The target is a bacterial response regulator receiver protein related to CheY.

Target sequence: MAKILLIDDSWLTRRGLSGMISSSGHEIVEAENGMDGIKKIQDECPDCIFLDLLMPEMDGYEVLEILKEKNIKIPVIVCSADIQNTAKSKCLKLGAFDFLNKPPMVEEVLQVLEKALQI

Starting antibody Fv, with VH and VL each numbered sequentially: VH: EVQLVESGGGLVQPGGSLRLSCVASGFTFSSYEMNWVRQAPGKGLEWLSYISKNGYNTYYADSVKGRFTISRDNAKNSMYLQMNSLRAEDTAVYYCVREGDGFYGNVYYAKFDSWGQGTLVTVSS VL: DIVMTQSPLSLPVTPGEPASISCRSSQSLLYEGLNYLDWYLQKPGQSPQLLIYLASNRFSGVPDRFSGSGSGTDFTLKISRVEAEDVGVYYCMQGFSPATFGQGTRLEIK

Predicted structure:
């Protein structure tokens, strides 16, 4: 139905999120780092993005900043192991649609995705 | 009931190409991620490639990256492995492998729960 | 790549006796409380079949004489009483990253 991009450097996280989301019939595109994620946003035009914060070289905050600078309106759901309240506040200020703590529950993932896709 | 049937193996010269096919039956093919795994004669198992349910995401072992291409056609219940620039060390039985689904507590985990019979590729001059 | 090292590589066993196979990974396979280590059996002339997943869980249809244990980098597959049908090559596999297999342990009846 929709095209979902997962940006996370962790094999296990991408496989897990992909498994949760693909049960709903959505297309999944995966990116292994922030730079690959930016390229995939341009090439694949996803309807929603799941974004990790803690990635080497280009972290998730930098990805959010780039999307804001480019005026890209695709909803971004941050999924991160960083439990600090400041991380959530910073992401939302940078335009993230929502924030999930790792590891997310399958129900959480599906509910926030429905909201992001307005379904 | 789950069946995975590989075909397309044979004898090929170094530098040549082959295309392997895997036809699935007994399950909803489009609902499962798929893999290729090979086994050189008298040797162990080597994972080669992965393809997502809709075919959009692919991964390759370093030993085959740039030479092999995995693809699938869900309308035909089929997965393929295009093998180019073949080398003697690619001689092996090639297995089509399904990733089974499951939740273990709150964690989604996939496992290699169904394997085809394999098709032999011999690369020799 | 995560290197998986099995021992022994050859294991002759008297029927009815226990058997134990070791698998060691080059880095920890523990993530979020789970160990991403699977065991497979390849019987003579057959394709591999799943025995144990996530270190200790028996796959459907696998007899309870098979058990898996271990955590982190050290894992063990045990067969409490070996039967003739258990002959074959046993492989451990890590699922923590793109899969890699151990070299295999050939179990034979002596």
């Amino acid at each position: 139905m929709a095209k979902i991009l997962l940006i996370d450097d962790s094999w296990l996280t991408r496989r897990g999120l992909s498994g949760m989301i693909s049960s709903s019939g959505h297309e999944i595109v995966e990116a292994e780092n922030g730079m690959d994620g930016i390229k995939k946003i341009q090439d694949e035009c996803p309807d929603c993005i799941f974004l990790d914060l803690l990635m080497p070289e280009m972290d998730g905050y930098e990805v959010l900043e780039i999307l804001k600078e480019k005026n890209i309106k695709i909803p971004v759901i941050v999924c991160s192991a960083d439990i600090q309240n400041t991380a959530k506040s910073k992401c939302l200020k940078l335009g993230a649609f929502d924030f999930l703590n790792k590891p997310p529950m399958v129900e959480e993932v599906l509910q926030v995705l429905e909201k992001a896709l307005q379904i | 009931e789950v069946q995975l049937v590989e075909s397309g193996g044979g004898l090929v010269q170094p530098g040549g190409s082959l295309r392997l096919s895997c036809v699935a039956s007994g399950f909803t093919f489009s609902s499962y991620e798929m893999n290729w795994v090979r086994q050189a004669p008298g040797k162990g198992l080597e994972w080669l490639s992965y393809i997502s349910k809709n075919g959009y995401n692919t991964y390759y072992a370093d030993s085959v990256k740039g030479r092999f291409t995995i693809s699938r056609d869900n309308a035909k219940n089929s997965m393929y492995l295009q093998m180019n620039s073949l080398r003697a060390e690619d001689t092996a039985v090639y297995y089509c492998v399904r990733e089974g689904d499951g939740f273990y507590g709150n964690v989604y985990y996939a496992k290699f729960d169904s394997w085809g019979q394999g098709t032999l590729v011999t690369v020799s001059s | 790549d995560i290197v998986m090292t099995q021992s022994p590589l050859s294991l002759p066993v008297t029927p009815g006796e226990p058997a134990s196979i070791s698998c060691r990974s080059s880095q920890s396979l523990l993530y979020e409380g789970l160990n991403y280590l699977d065991w497979y059996l390849q019987k003579p002339g057959q394709s591999p079949q799943l025995l144990i997943y996530l270190a200790s869980n028996r796959f459907s249809g696998v007899p309870d004489r098979f058990s898996g244990s271990g955590s982190g980098t050290d894992f063990t597959l045990k067969i409490s009483r070996v039967e003739a049908e258990d002959v074959g090559v046993y492989y451990c596999m890590q699922g923590f990253s793109p899969a890699t297999f151990g070299q295999g342990t050939r179990l034979e009846i002596k």

All structures and binding changes described here are computational predictions, not experimental observations.

Step 1 puts tyrosine in place of VH Asn57, phenylalanine in place of VL Tyr36 and asparagine in place of VL Ser97. It ranks far worse than the starting design, which remains the reference, the best design so far. The variant cannot be placed reliably on the target, so only the old contacts offer clues. VH Asn57 hydrogen-bonds to the backbone of target Ile28 and Glu30, VL Tyr36 rests against target Leu12, and VL Ser97 grazes target Trp11. A bulky ring may fit poorly so close to the target's strand, but no mutation can be singled out.

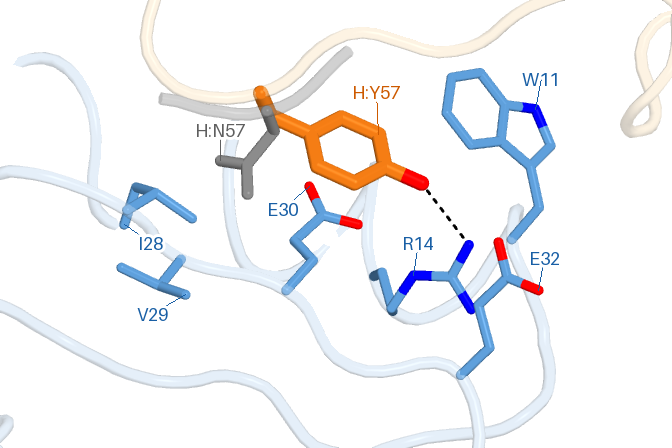
Tyrosine (orange) in place of VH Asn57 (gray), with target Trp11, Arg14, Ile28, Val29, Glu30 and Glu32 in blue. Dashes in these pictures mark polar contacts in a single prediction; a bond that most other predictions lack is treated as absent in the text.

Step 2 tries tryptophan in place of VH Tyr50, asparagine in place of VH Tyr108 and aspartate in place of VL Ser97. Predicted binding is much weaker, again with no trustworthy model of the complex. In the reference, VH Tyr50 both leans on target Arg15 and hydrogen-bonds to it, while VH Tyr108 covers target Gly16 and Gly19. Glycines leave a flat patch on a helix that a ring can lie across, and asparagine would probably cover it less well.

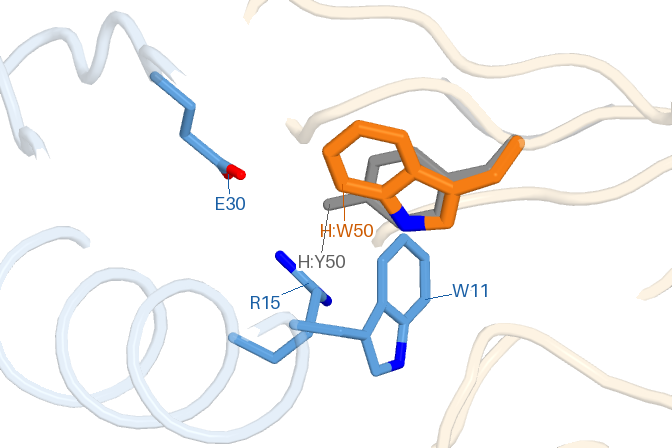
Tryptophan in place of VH Tyr50, laid onto the reference pose, with target Trp11, Arg15 and Glu30.

With serine in place of VH Tyr56, phenylalanine in place of VL Tyr31 and tyrosine in place of VL Phe96, step 3 comes out level with the reference and is not kept. VH Tyr56 lies against target Lys3, Glu27 and Val29 and hydrogen-bonds to Glu27. Serine trades all this for a hydrogen bond to the backbone of target Ile28. VL Phe31 stays on target Leu12 but lacks the hydroxyl that bonded to target Thr13, and VL Tyr96 only brushes target Trp11 and Leu12. Either these contacts matter little, or gains and losses cancel.

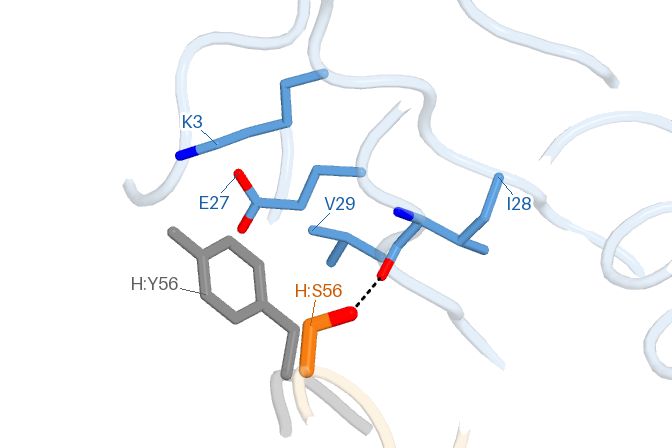
Serine in place of VH Tyr56, with target Lys3, Glu27, Ile28 and Val29.

Step 4 stays within the second VH loop, with leucine in place of Tyr56, lysine in place of Asn57 and glutamine in place of Tyr59. The design falls far behind in the prediction and finds no dependable position on the target. Besides the two residues along the target's strand, it replaces VH Tyr59, whose ring meets target Trp11, Glu30 and Glu32 and which hydrogen-bonds to target Arg14 and Glu30. Changing so much of one contact patch at once plausibly unseats the loop.

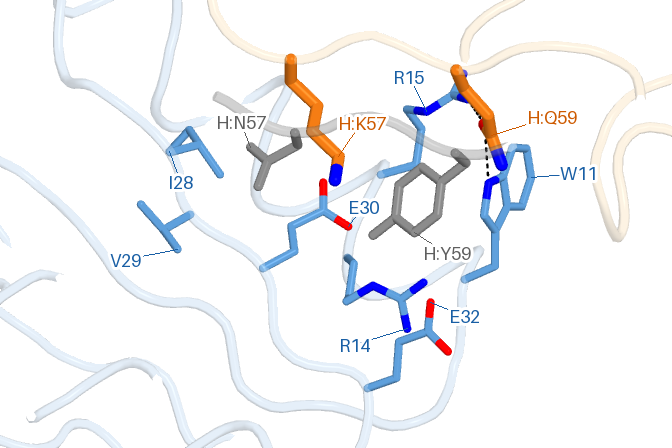
Glutamine in place of VH Tyr59 and lysine in place of VH Asn57, with target Trp11, Arg14, Arg15, Ile28, Val29, Glu30 and Glu32.

Proline in place of VH Lys53, asparagine in place of VL Gly95 and arginine in place of VL Ser97 make up step 5. This variant ranks far worse, and its binding geometry is uncertain. VH Lys53 had a hydrogen bond to target Ser22, while the two VL residues made only glancing contact around target Trp11. Those modest contacts hardly explain so large a drop. Introducing a proline or removing a glycine restricts the backbone, so loop shape is a possible cause.

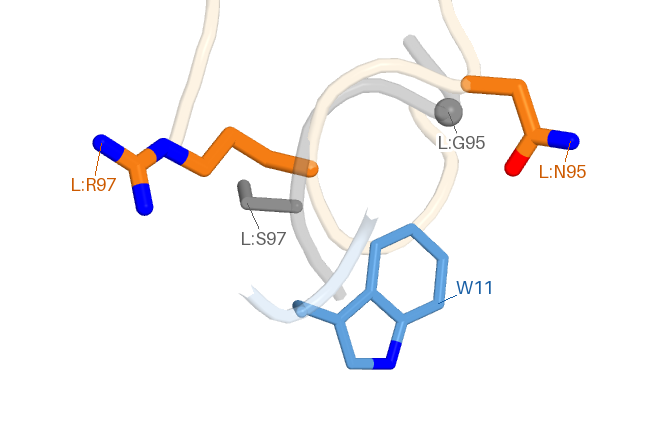
Asparagine in place of VL Gly95 and arginine in place of VL Ser97, with target Trp11.

Step 6 makes a single mutation, isoleucine in place of VH Val107, and predicted binding is essentially unchanged. Valine has no lasting contact with the target, whereas the slightly longer isoleucine reaches target Pro103. The two nonpolar side chains suit each other, but this contact alone does not displace the reference.

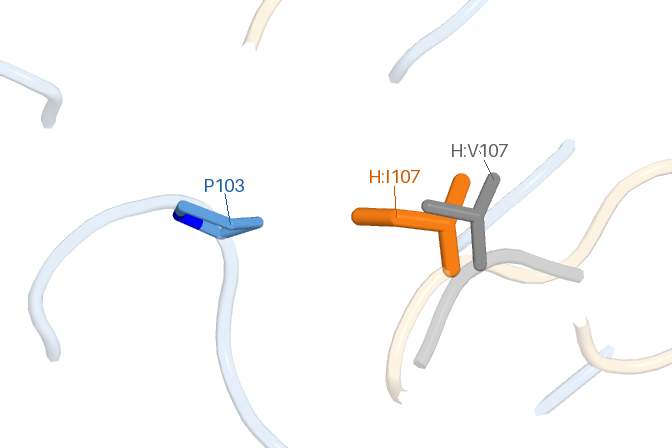
Isoleucine in place of VH Val107, with target Pro103.

Step 7 pairs aspartate in place of VH Tyr108 with glutamine in place of VL Glu32. It is predicted to bind much more weakly, and no convincing complex emerges. VL Glu32 had been lying against target Pro103, and glutamine is similar in size. Aspartate is the more drastic change, offering a small charged group where a ring covered target Gly16 and Gly19. As in step 2, losing that ring is a reasonable suspect, though it never changes alone.

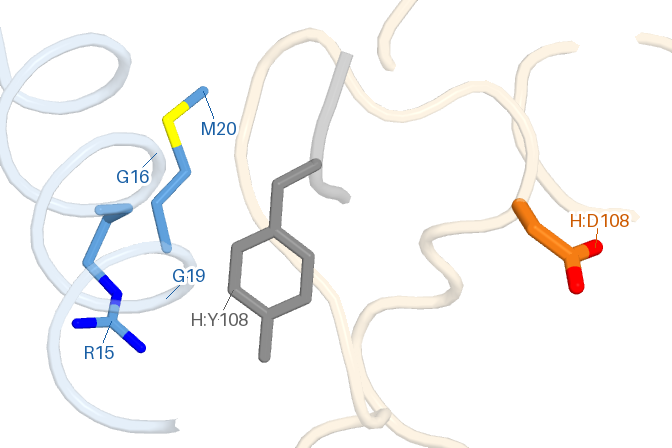
Aspartate in place of VH Tyr108, laid onto the reference pose, with target Arg15, Gly16, Gly19 and Met20.

Step 8 combines isoleucine in place of VH Val107, phenylalanine in place of VL Tyr31 and tyrosine in place of VL Phe96. The combination ranks better and becomes the reference. The local effects are familiar: VH Ile107 reaches target Pro103, VL Phe31 keeps target Leu12 without the bond to Thr13, and VL Tyr96 makes only light contact.

Other residues shift too. VH Asn106 gains a hydrogen bond to the backbone of target Pro103, and VH Phe103 gains target Gly16 while leaving Val106. VH Lys53 loses its bond to target Ser22, and VH Asn57 loses touch with target Val29. The third VH loop may be seated better. The gain could need these mutations together, or serine at VH 56 may have masked a benefit of the VL pair in step 3.

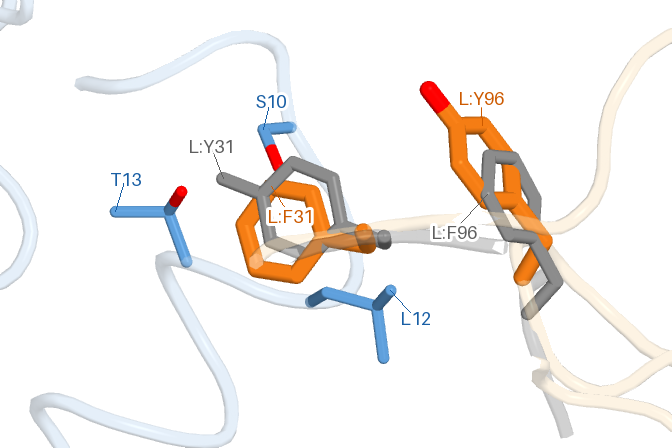
Phenylalanine in place of VL Tyr31 and tyrosine in place of VL Phe96, with target Ser10, Leu12 and Thr13.

In step 9, tyrosine in place of VL Glu32 is the only mutation. The design is predicted to bind more tightly and takes over as the reference. The glutamate was by now only skimming target Pro103, while tyrosine settles against it. Aromatic rings pair well with proline's ring, which probably suits this spot better than a flexible, charged side chain does.

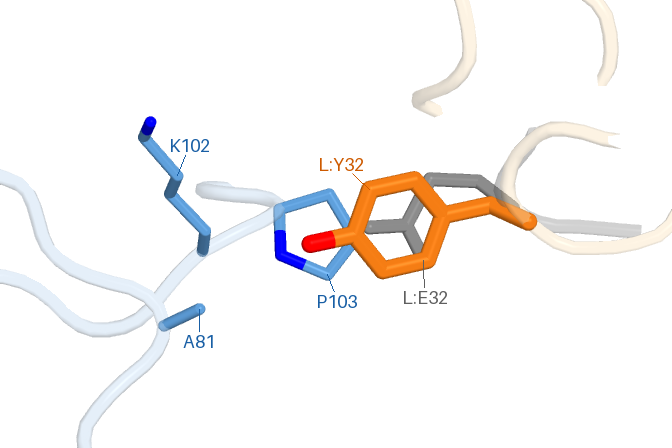
Tyrosine in place of VL Glu32, with target Ala81, Lys102 and Pro103.

Step 10 introduces methionine in place of VH Asn57 and isoleucine in place of VL Gly95. The ranking hardly moves, and the reference stands. Methionine lies along target Val29 and Glu30 but gives up asparagine's hydrogen bonds to the target backbone. VL Ile95, for all its added bulk, remains on the fringe of target Trp11 and Leu12. In this setting, then, neither the asparagine nor the glycine seems indispensable.

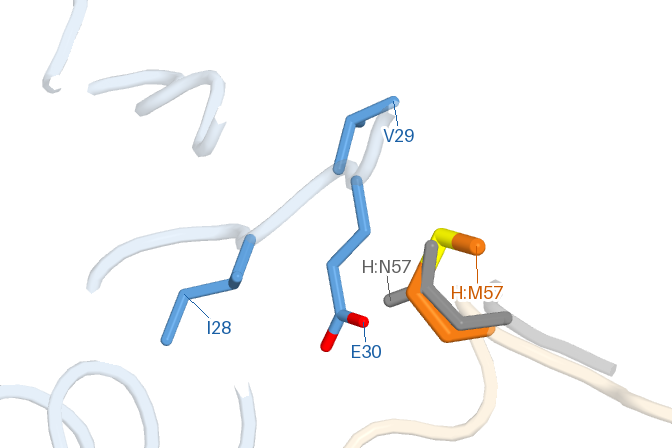
Methionine in place of VH Asn57, with target Ile28, Val29 and Glu30.

Step 11 places leucine in place of VH Phe103 and restores two starting residues, tyrosine in place of VL Phe31 and glutamate in place of VL Tyr32. It ranks far below the reference. Leucine touches target Val106 but abandons Gly16 and Met20, and VH Asn106 no longer rests on target Pro103. VL Tyr31 regains its hydrogen bond to target Thr13 and VL Glu32 does contact target Pro103, yet these do not compensate. Undoing step 9 likely costs something, and losing the ring on the target's helix may add to it.

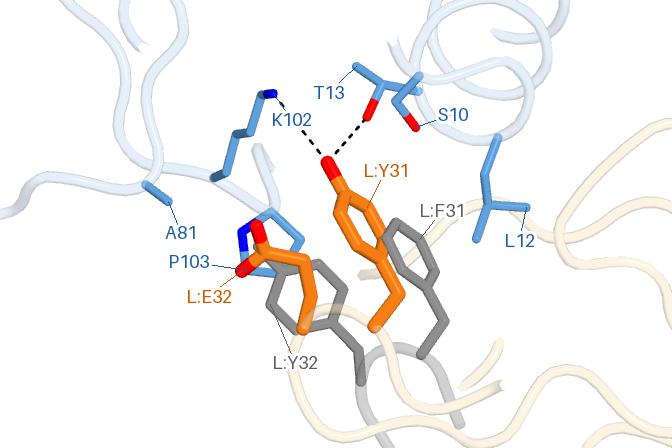
Tyrosine in place of VL Phe31 and glutamate in place of VL Tyr32, with target Ser10, Leu12, Thr13, Ala81, Lys102 and Pro103.

Step 12 brings asparagine in place of VL Ser97 and lysine in place of VL Pro98. It comes out ahead in the prediction, and both mutations join the reference. Like the proline, VL Lys98 lies against target Trp11, but it also forms a salt bridge with target Glu32. Lysine fits this spot chemically, with a hydrocarbon stem for the tryptophan and a positive tip for the acid. VL Asn97 stays as peripheral as serine, and VH Tyr56 loses its hydrogen bond to target Glu27. The salt bridge is the likeliest source of the gain, although lysine is not tested alone.

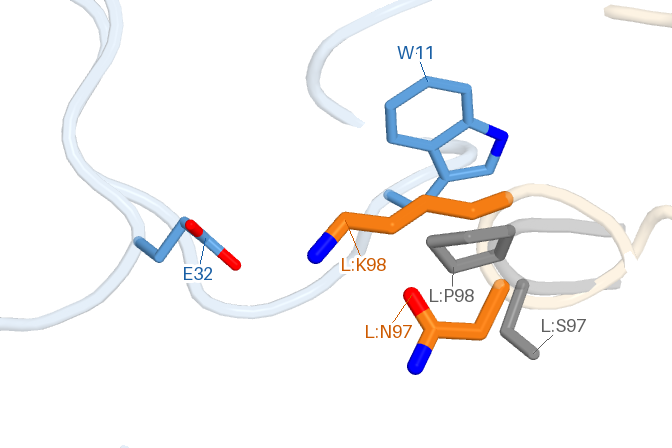
Lysine in place of VL Pro98 and asparagine in place of VL Ser97, with target Trp11 and Glu32.

With phenylalanine in place of both VL Tyr32 and VL Asn97, step 13 is predicted to bind far more weakly. VL Phe32 keeps the tyrosine's contacts with target Lys102 and Pro103, and VL Phe97 makes fuller contact with target Trp11. However, the salt bridge from VL Lys98 to target Glu32 disappears. The new ring at 97 may disturb its neighbor, though the missing hydroxyl at VL 32 could also matter.

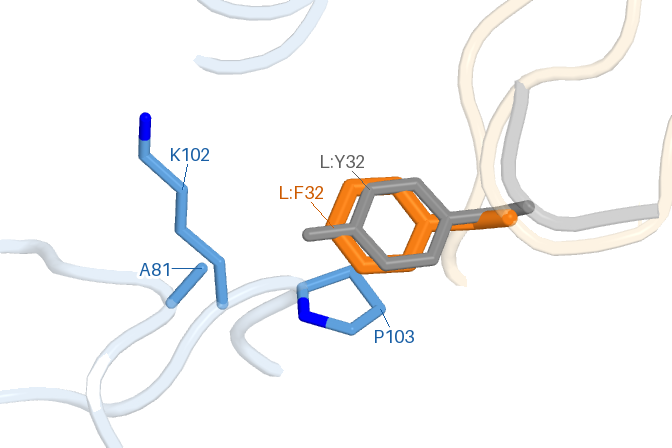
Phenylalanine in place of VL Tyr32, with target Ala81, Lys102 and Pro103.

Step 14 tests arginine in place of VL Asn97 on its own, and it ranks worse than the reference. Arginine has no more than asparagine's faint contact with target Trp11, and VL Lys98 again loses its salt bridge. Two chemically different large residues at 97 now coincide with that loss, suggesting that this position matters mainly through how it positions the lysine.

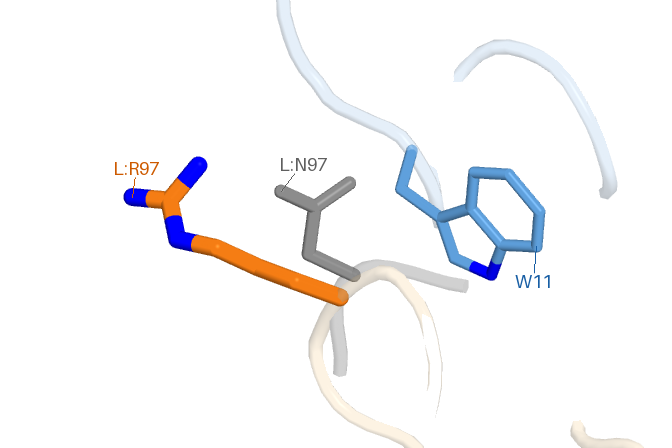
Arginine in place of VL Asn97, with target Trp11.

The best design overall is that of step 12, which ranks far better than the start and has a confidently modelled interface. It carries VH Ile107 and VL Phe31, Tyr32, Tyr96, Asn97 and Lys98.

Its sequence is: VH: EVQLVESGGGLVQPGGSLRLSCVASGFTFSSYEMNWVRQAPGKGLEWLSYISKNGYNTYYADSVKGRFTISRDNAKNSMYLQMNSLRAEDTAVYYCVREGDGFYGNIYYAKFDSWGQGTLVTVSS VL: DIVMTQSPLSLPVTPGEPASISCRSSQSLLFYGLNYLDWYLQKPGQSPQLLIYLASNRFSGVPDRFSGSGSGTDFTLKISRVEAEDVGVYYCMQGYNKATFGQGTRLEIK

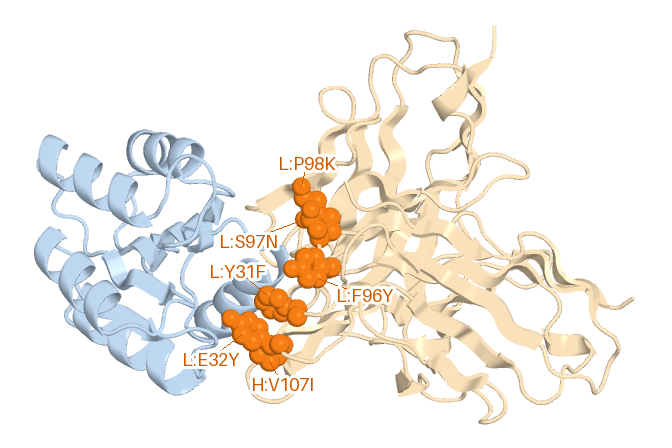
The final complex, with the target in pale blue, the binder in pale orange and the side chains that differ from the start as orange spheres.

Against this target, the predictions favor aromatic rings across the helix that runs from Trp11 to Met20. VL Phe31, Tyr36 and Tyr96 surround target Leu12, VH Tyr50 holds target Trp11 and Arg15, and VH Phe103 and Tyr108 cover the flat surface around target Gly16. On one side, VH Tyr59 supplies hydrogen bonds to target Arg14 and Glu30, while VH Asn57 follows the target's strand and appears replaceable by methionine. On the other, target Pro103 is best met by tyrosine at VL 32, supported by nonpolar VH Ile107 and a backbone hydrogen bond from VH Asn106. Target Trp11 and Glu32 together favor lysine at VL 98, next to a small polar residue at 97.

The predictions argue against large side chains at VL 97 and against glutamate at VL 32. Less certainly, since these changes always came with others, they discourage replacing the rings at VH 50, 59, 103 and 108. An added contact is not enough to improve predicted binding, especially when a neighbor loses its own.